Researcher: The target is a cupin domain-containing protein from Nitrososphaerota, and the binder is a nanobody; both are numbered straight along the chain.
Target: MGVKVWRWGSKEWKDVDEGIRRKVVATVEGCMIAVYEIKKGAKVPMHNHPEMQMGVIIEGKGMFRTGGGDVTLVKGDSYSLDSGEYHEFEALEDCIVVDLFIPAREDFKKEVKEPDLII
Starting nanobody: QVQLVESGGGLVQAGGSLRLSCAASGRTSDIVSMGWFRQAPGKERDIVAAILRINDKTYYADSVKGRFTISRDNAKNTVYLQMNSLKPEDTAVYYCNAQRRDSNSVAGIPSWGQGTQVTVSS

Backbone model:
């Protein structure tokens, strides 16, 4: 037993939309961490997925729009989106966002490398 | 590709009911959710209701909760929207939506029906 480590420097960015790139940082059975960089003015269109999503705004300012209304988030704010919740996000400033998916996104698993085991 | 064929729209008096249906065909195995959006003249397309494929969990916009019910025919990849207690503000083109996964985009791959007009007269 030991700490499994996914080194930040070994991860590759994937361009996933105009002005948006993703780094799948780590995954275990049951959850996955991804980091998004979202340029000011870039918009993730309204969509949903079965995985529950939690996140935190590490840098910047953005707006979520859901069926329950709009909310503006700033650096340090956290959020959650229930399984199946339709949502869109617009970066009002350049954003860095950390997302946790529960369960892990099977479609993203090829983007994450095997961890180093540190005993 | 997923093809979506909508039906059931029409003209109805306020307080009335309509039932929309949407049949999906083609590459349906990757669909993770189906739902309905609507677009009134001069407005953006807004979510109305959605249902997840894996567990039939449903979601509704606040403006339709208690009046609209989304459901699915498990055997045929068909979703339904039962619209009760219709109001003039429900007048819109209603679009069926299916979300497919694609790891090459944040939003995945949406598919849209042709739209069906719902008009609610007072």
């Amino acid at each position: 037993m030991g700490v499994k480590v996914w080194r930040w420097g070994s991860k590759e960015w994937k361009d996933v939309d105009e002005g948006i790139r993703r780094k799948v940082v780590a995954t275990v059975e049951g959850c996955m961490i991804a980091v998004y960089e979202i340029k000011k003015g870039a918009k993730v269109p309204m969509h949903n997925h079965p995985e529950m999503q939690m996140g935190v705004i590490i840098e910047g300012k953005g707006m979520f729009r859901t069926g329950g209304g709009d909310v503006t988030l700033v650096k340090g704010d956290s959020y959650s989106l229930d399984s199946g919740e339709y949502h869109e996000f617009e970066a009002l400033e350049d954003c860095i966002v950390v997302d946790l998916f529960i369960p892990a996104r099977e479609d993203f698993k090829k983007e994450v490398k095997e961890p180093d085991l540190i005993i | 590709q997923v093809q979506l064929v909508e039906s059931g729209g029409g003209l109805v008096q306020a307080g009335g009911s309509l039932r929309l249906s949407c049949a999906a065909s083609g590459r349906t195995s990757d669909i993770v959710s189906m739902g309905w959006f609507r677009q009134a003249p001069g407005k953006e397309r807004d979510i109305v209701a959605a249902i997840l494929r894996i567990n039939d969990k449903t979601y509704y916009a606040d403006s339709v909760k208690g009046r609209f019910t989304i459901s699915r025919d498990n055997a045929k990849n068909t979703v339904y929207l039962q619209m009760n207690s219709l109001k003039p503000e429900d007048t819109a083109v209603y679009y069926c939506n299916a979300q497919r996964r694609d790891s090459n985009s944040v939003a995945g791959i949406p598919s849209w029906g042709q739209g069906t007009q719902v008009t609610v007269s007072s």
Everything here, structures and outcomes alike, is computed from a model's interface score, and none of it is measured. Take S33G + A50V + A107V first, in CDR1, CDR2 and CDR3. Is it a gain-of-binding variant?

Modeller: In the starting design, Ser33 hydrogen-bonds to the target's Asn48, Ala50 packs on the target's Tyr86, and Ala107 packs on the target's Pro45 and His47. The variant is predicted to lose binding, by a large margin, so the starting design remains the best. The model cannot settle the complex into a trustworthy arrangement, so there are no new contacts to read. The two bulkier valines may crowd the interface, but the three substitutions can't be separated.

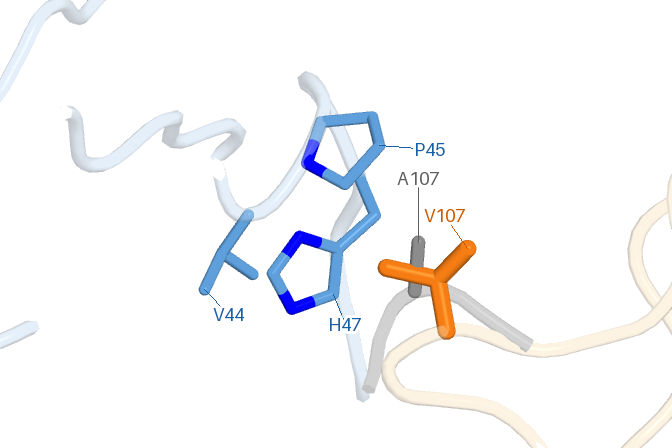
Close-up of A107V, with the old side chain in gray, the new one in orange and the target's Val44, Pro45 and His47 in blue. In every panel, a dashed line is a polar contact in that particular model; the text follows the consensus of the predictions, so the two can differ.

Researcher: R101Y + A107P + P110Q, all in CDR3. Up, down or flat?

Modeller: Arg101 packs on the target's Pro50 and Asp107 and forms salt bridges with the target's Glu51 and Asp107, though the target's Arg105, also positive, is close by. Ala107 packs on the target's Pro45 and His47, and Pro110 has no steady contact. Predicted binding goes down, sharply, and the starting design stays in place. Again the model gives no reliable placement. Proline is larger and stiffer than alanine, which may disturb position 107, but nothing here isolates it.

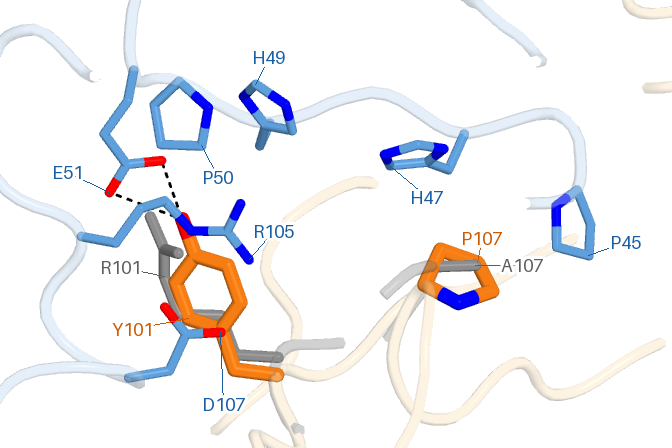
Close-up of R101Y and A107P beside the target's Pro45, His47, His49, Pro50, Glu51, Arg105 and Asp107.

Researcher: V32R + V106I, in CDR1 and CDR3. Does it improve binding to the target?

Modeller: Val32 packs on the target's Pro50. Val106 packs on the target's Val16, Tyr36 and Val44, and its backbone hydrogen-bonds to Asp17 of the target. No, the variant is predicted to bind worse, and the starting design is kept. Arg32 does gain contacts: a hydrogen bond to the backbone of the target's Asn48, packing on its His49 and Pro50, and a salt bridge with its Asp107. Ile106 keeps the old contacts and adds the target's Ile20. Arg32 also sits near the target's Arg105, and that like charge may offset some of the gain.

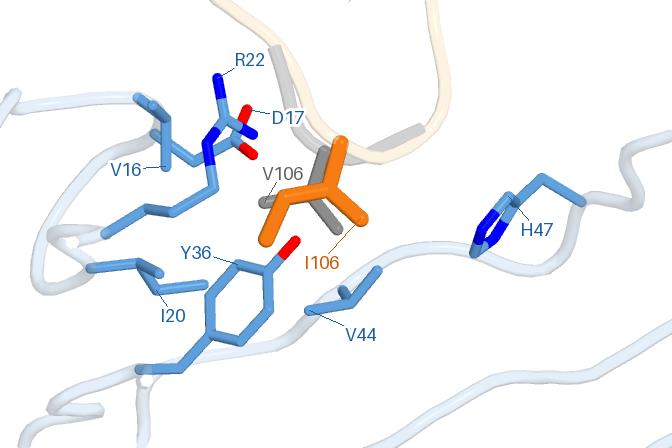
Close-up of V106I beside the target's Val16, Asp17, Ile20, Arg22, Tyr36, Val44 and His47.

Researcher: V32D alone. Does it hurt or help?

Modeller: This is the same Val32, packed on the target's Pro50. The substitution is predicted to help, by a clear step, and it is carried forward in the new best design. Asp32 still packs on Pro50. Its negative charge may suit the neighborhood of the target's Arg105, although no salt bridge appears, so the contacts only partly explain the gain.

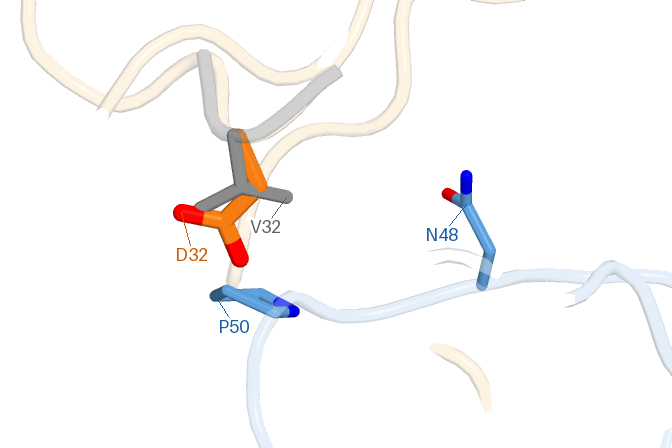
Close-up of V32D beside the target's Asn48 and Pro50.

Researcher: S105H, in CDR3. Does it weaken or strengthen binding?

Modeller: Ser105 only grazes the target's Val16. Neither: predicted binding holds steady, and the best design so far is unchanged. His105 hydrogen-bonds to the target's Asp17, and Ser103 of the binder gains a hydrogen bond to the target's Lys14. Meanwhile the binder's Gln99 stops packing on the target's Tyr86. These gains and losses may cancel.

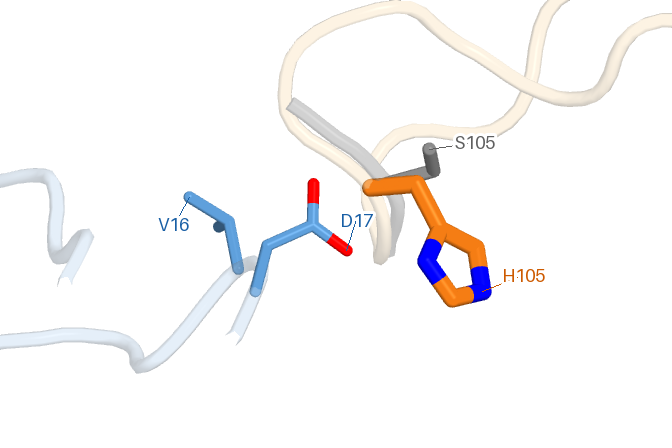
Close-up of S105H beside the target's Val16 and Asp17.

Researcher: A107Q, on its own. Is that a gain-of-binding variant?

Modeller: Ala107 packs on the target's Pro45 and His47. No, it is predicted to lose binding, and heavily, so it is not kept. The model finds no dependable arrangement to inspect. As this is a single substitution, the loss belongs to it. Glutamine is longer and more polar than alanine, and probably fits poorly where a small nonpolar side chain sat.

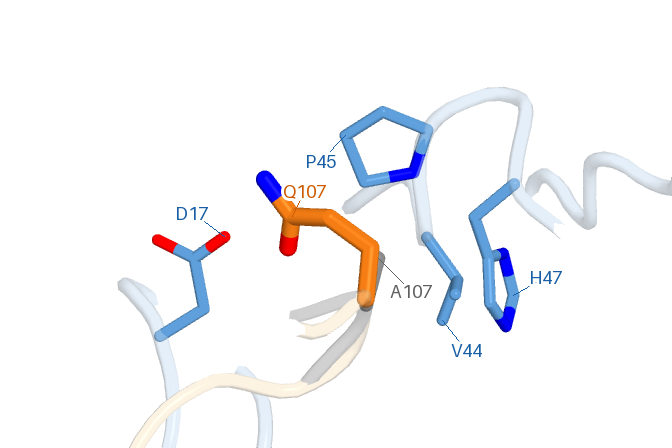
Close-up of A107Q beside the target's Asp17, Val44, Pro45 and His47.

Researcher: S103K + V106A, both in CDR3. Up, down or flat?

Modeller: Ser103 makes a backbone hydrogen bond to the target's Arg22 and a side-chain one to the backbone of its Asp107, and packs on Asp107 and Phe108. Val106 bonds backbone to backbone with the target's Val16 and packs on its Val16, Asp17, Ile20 and Val44. Predicted binding is flat, and the best design so far stands. Lys103 keeps its packing and has backbone bonds to the target's Lys14 and Arg22, but puts a like charge near Lys14. Ala106 packs only on the target's Ile20 and Val44, yet keeps the Val16 bond and gains a backbone bond to Asp17. The backbone bonds may make up for the smaller side chain.

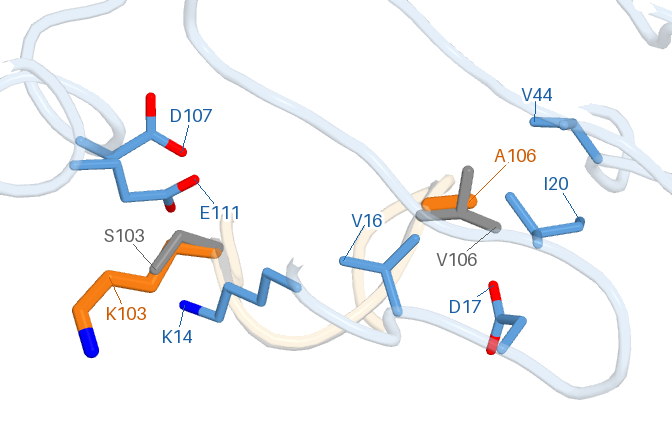
Close-up of V106A and S103K beside the target's Lys14, Val16, Asp17, Ile20, Val44, Asp107 and Glu111.

Researcher: Y59I + R101G, in CDR2 and CDR3. Does it improve binding?

Modeller: Tyr59 packs on the target's Glu85. Arg101 holds salt bridges with the target's Glu51 and Asp107, near its Arg105. No, the variant is predicted to be roughly neutral, and it is not carried forward. Ile59 packs on the target's Gly84 instead, and Gly101 just brushes Asp107. The binder's Asp102 gains a backbone hydrogen bond to the target's Asp107, and Ser103 gains one to Lys14. These may compensate for the lost salt bridges.

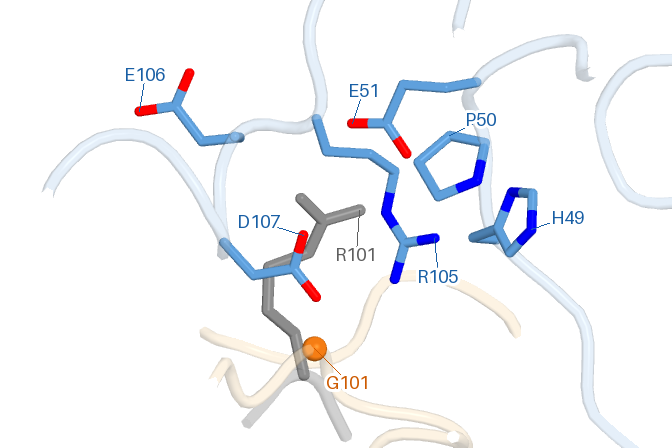
Close-up of R101G beside the target's His49, Pro50, Glu51, Arg105, Glu106 and Asp107.

Researcher: K57R + Q99L + D102F, the first in CDR2 and the others in CDR3. Hurt or help?

Modeller: Lys57 hydrogen-bonds to the backbone of the target's Ser83, Gln99 packs on the target's His47 and Tyr86, and Asp102 lightly touches the target's Asp107. The variant is predicted to hurt binding badly, so the best design so far is retained. No reliable complex comes out of the model. Two polar side chains become nonpolar, which may contribute, but the contacts can't show which substitution matters.

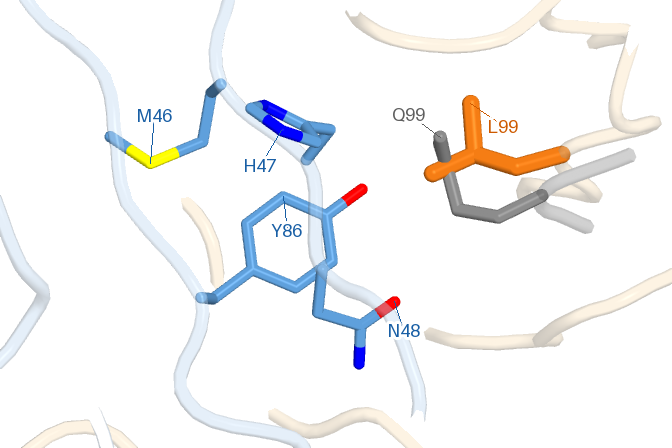
Close-up of Q99L beside the target's Met46, His47, Asn48 and Tyr86.

Researcher: N97Q + S105H + P110F, all in CDR3. Weaken or strengthen?

Modeller: Asn97 hydrogen-bonds to the target's Tyr86, Ser105 grazes its Val16, and Pro110 has no steady contact. The variant is predicted to strengthen binding, clearly, and all three substitutions are carried forward. Phe110 now packs on the target's Pro45 and His47, while Gln97 and His105 make only light contact. Gln99 gains a hydrogen bond to the backbone of the target's Asn48. Phenylalanine's large aromatic side chain may supply useful nonpolar contact. S105H alone was flat, but N97Q and P110F remain unseparated.

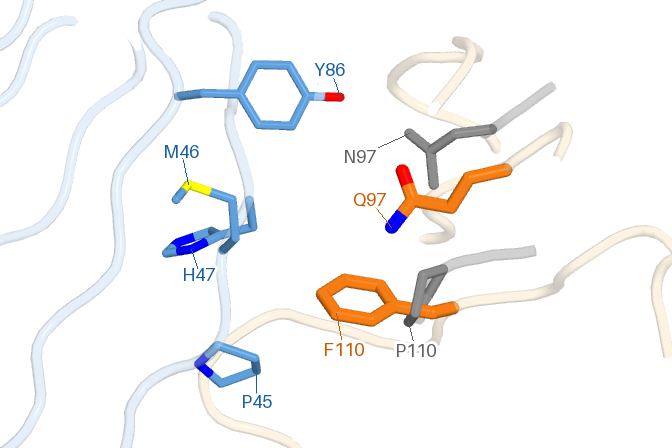
Close-up of P110F and N97Q beside the target's Pro45, Met46, His47 and Tyr86.

Researcher: A50G + I54V, both in CDR2. Is this a gain-of-binding variant?

Modeller: Ala50 packs on the target's Tyr86, and Ile54 on its Pro50. Yes, it is predicted to gain binding, by a large margin, and becomes the new best design. Gly50 barely meets Tyr86, while Val54 still packs on Pro50. The binder's Asp62 gains a backbone-to-backbone hydrogen bond with the target's Gly67. Two smaller side chains may let this face settle better, but the contacts don't really account for so large a gain.

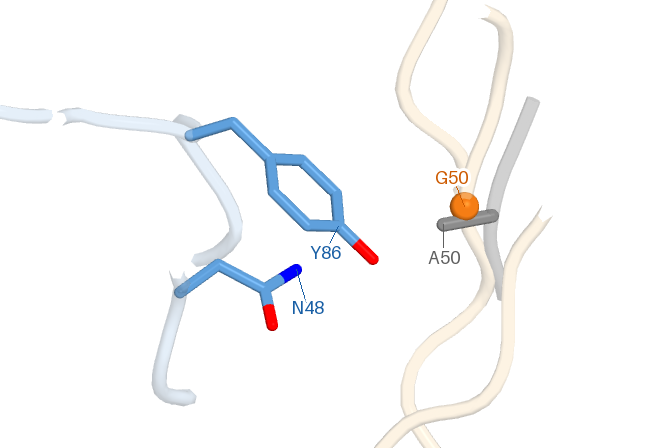
Close-up of A50G beside the target's Asn48 and Tyr86.

Researcher: L52D + N104I + V106S, the first in CDR2 and the others in CDR3. Up, down or flat?

Modeller: Leu52 packs on the target's His49, Pro50 and Gly84. Asn104 hydrogen-bonds to the target's Lys14. Val106 packs on the target's Val16, Asp17, Ile20, Tyr36 and Val44, with backbone bonds to Val16 and Asp17. Predicted binding goes down, and the best design so far holds. Asp52 has no steady contact. Ile104 packs on the target's Val16 and makes a backbone bond to its Arg22. Ser106 gains hydrogen bonds to Arg22 and Tyr36 but packs only on Tyr36. Polar replacements for Leu52 and Val106 probably sacrifice nonpolar packing, though the shares are unknown.

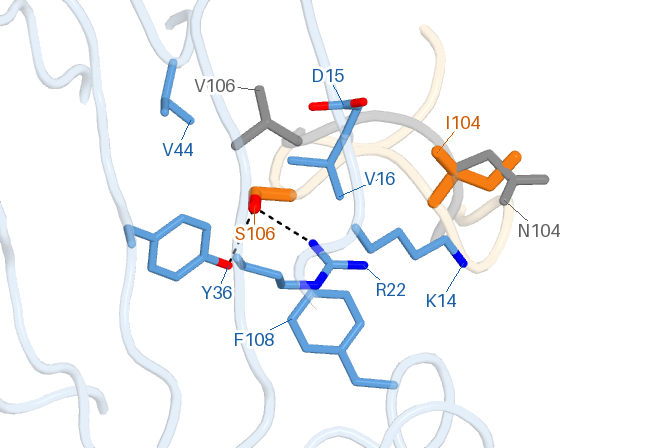
Close-up of V106S and N104I beside the target's Lys14, Asp15, Val16, Arg22, Tyr36, Val44 and Phe108.

Researcher: S33G + N104Q + H105V, in CDR1 and CDR3. Does it improve binding?

Modeller: Ser33 hydrogen-bonds to the target's Asn48 and Tyr86, Asn104 to its Lys14, and His105 grazes its Val16 and Asp17. No, it is predicted to make binding worse, and it is dropped. Gly33 has no steady contact, Gln104 only skims the target's Lys14, Val16 and Asp17, and Val105 touches as lightly as His105 did. The hydrogen bonds lost at 33 and 104 may explain the drop.

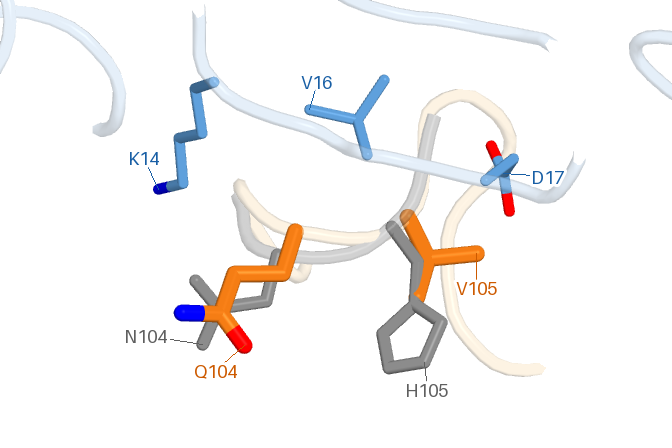
Close-up of N104Q and H105V beside the target's Lys14, Val16 and Asp17.

Researcher: L52K + V106F + F110V, in CDR2 and CDR3. Hurt or help?

Modeller: Leu52 and Val106 have the contacts just described, and Phe110 packs on the target's Pro45 and His47. The variant is predicted to hurt, severely, so the best design so far is unchanged. Lys52 only skims the target's Asn48, His49 and Pro50. Phe106 keeps its packing and adds Pro45, but loses the backbone bond to Asp17. Val110 merely touches Met46. Weaker nonpolar contact at 52 and 110 may be to blame, but the substitutions came together.

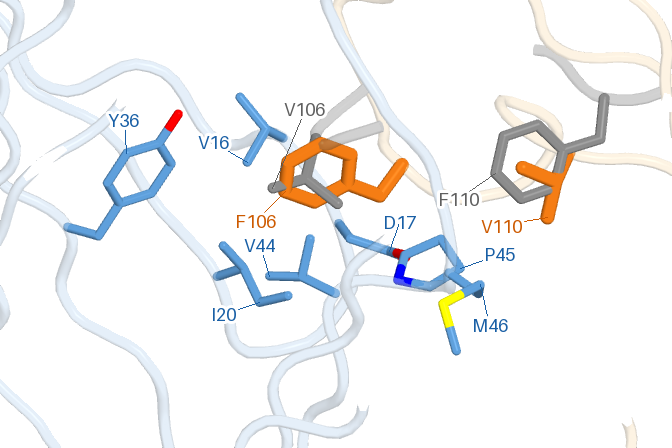
Close-up of V106F and F110V beside the target's Val16, Asp17, Ile20, Tyr36, Val44, Pro45 and Met46.

Researcher: S33Q alone. Does it weaken or strengthen binding?

Modeller: Ser33 hydrogen-bonds to the target's Asn48 and Tyr86. Neither; predicted binding is steady, and Ser33 stays. Gln33 hydrogen-bonds to the backbone of Asn48 and packs on that residue, but the Tyr86 bond goes, as does the one from the binder's Gln99 to the Asn48 side chain. One polar side chain may simply stand in for another.

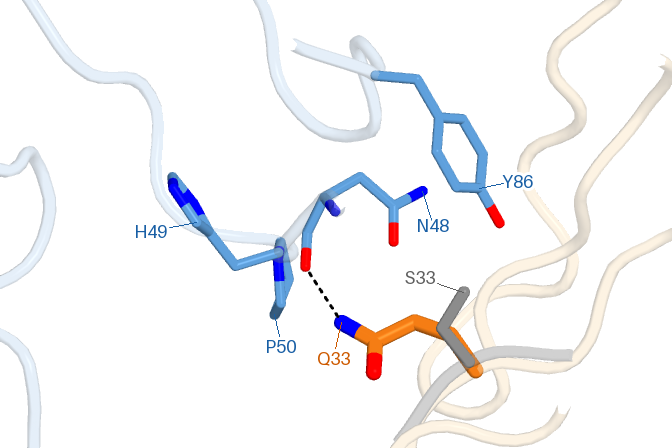
Close-up of S33Q beside the target's Asn48, His49, Pro50 and Tyr86.

Researcher: Which design comes out on top overall?

Modeller: The one carrying V32D + A50G + I54V + N97Q + S105H + P110F, predicted to bind far better than the start.
Final nanobody: QVQLVESGGGLVQAGGSLRLSCAASGRTSDIDSMGWFRQAPGKERDIVAGILRVNDKTYYADSVKGRFTISRDNAKNTVYLQMNSLKPEDTAVYYCQAQRRDSNHVAGIFSWGQGTQVTVSS

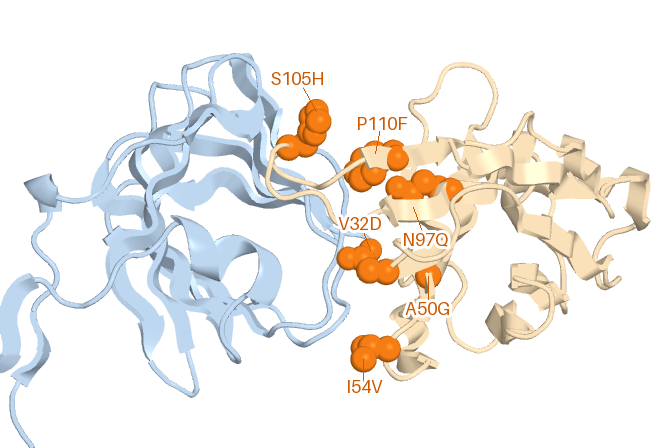
The whole final complex, with the target in pale blue, the binder in pale orange and the side chains that differ from the start as orange spheres.

Researcher: What does this target want from a binder?

Modeller: The predictions favor a nonpolar CDR3 core. Position 107 wants a small alanine: glutamine alone is very costly, and valine and proline appear only in failed variants. Position 106 suits valine, packed among the target's Val16, Ile20, Tyr36 and Val44; isoleucine, serine and phenylalanine all sit in losing combinations, while alanine is tolerated alongside S103K. Phenylalanine looks favorable at 110, against Pro45 and His47, though it was never tested alone.

In CDR2, leucine at 52 and valine at 54 cover the target's Pro50, and aspartate or lysine at 52 appears only in losing variants. Position 50 seems to want very little bulk.

Polar side chains suit the rim. Serine or glutamine works at 33, where glycine appears only in losing variants. Asparagine at 104 reaches the target's Lys14, and glutamine at 99 reaches Asn48. Aspartate at 32 helps by itself, whereas arginine there came with a loss. The Arg101 salt bridges look sensible, but losing them alongside Y59I costs nothing in the predictions, so they may not be essential.

What to avoid, then, is bulk at 107 and probably at 50, charge at 52, and the loss of polar groups at 33 and 104. Except for 107, those cautions rest on substitutions made together, so single changes would be the next thing to test.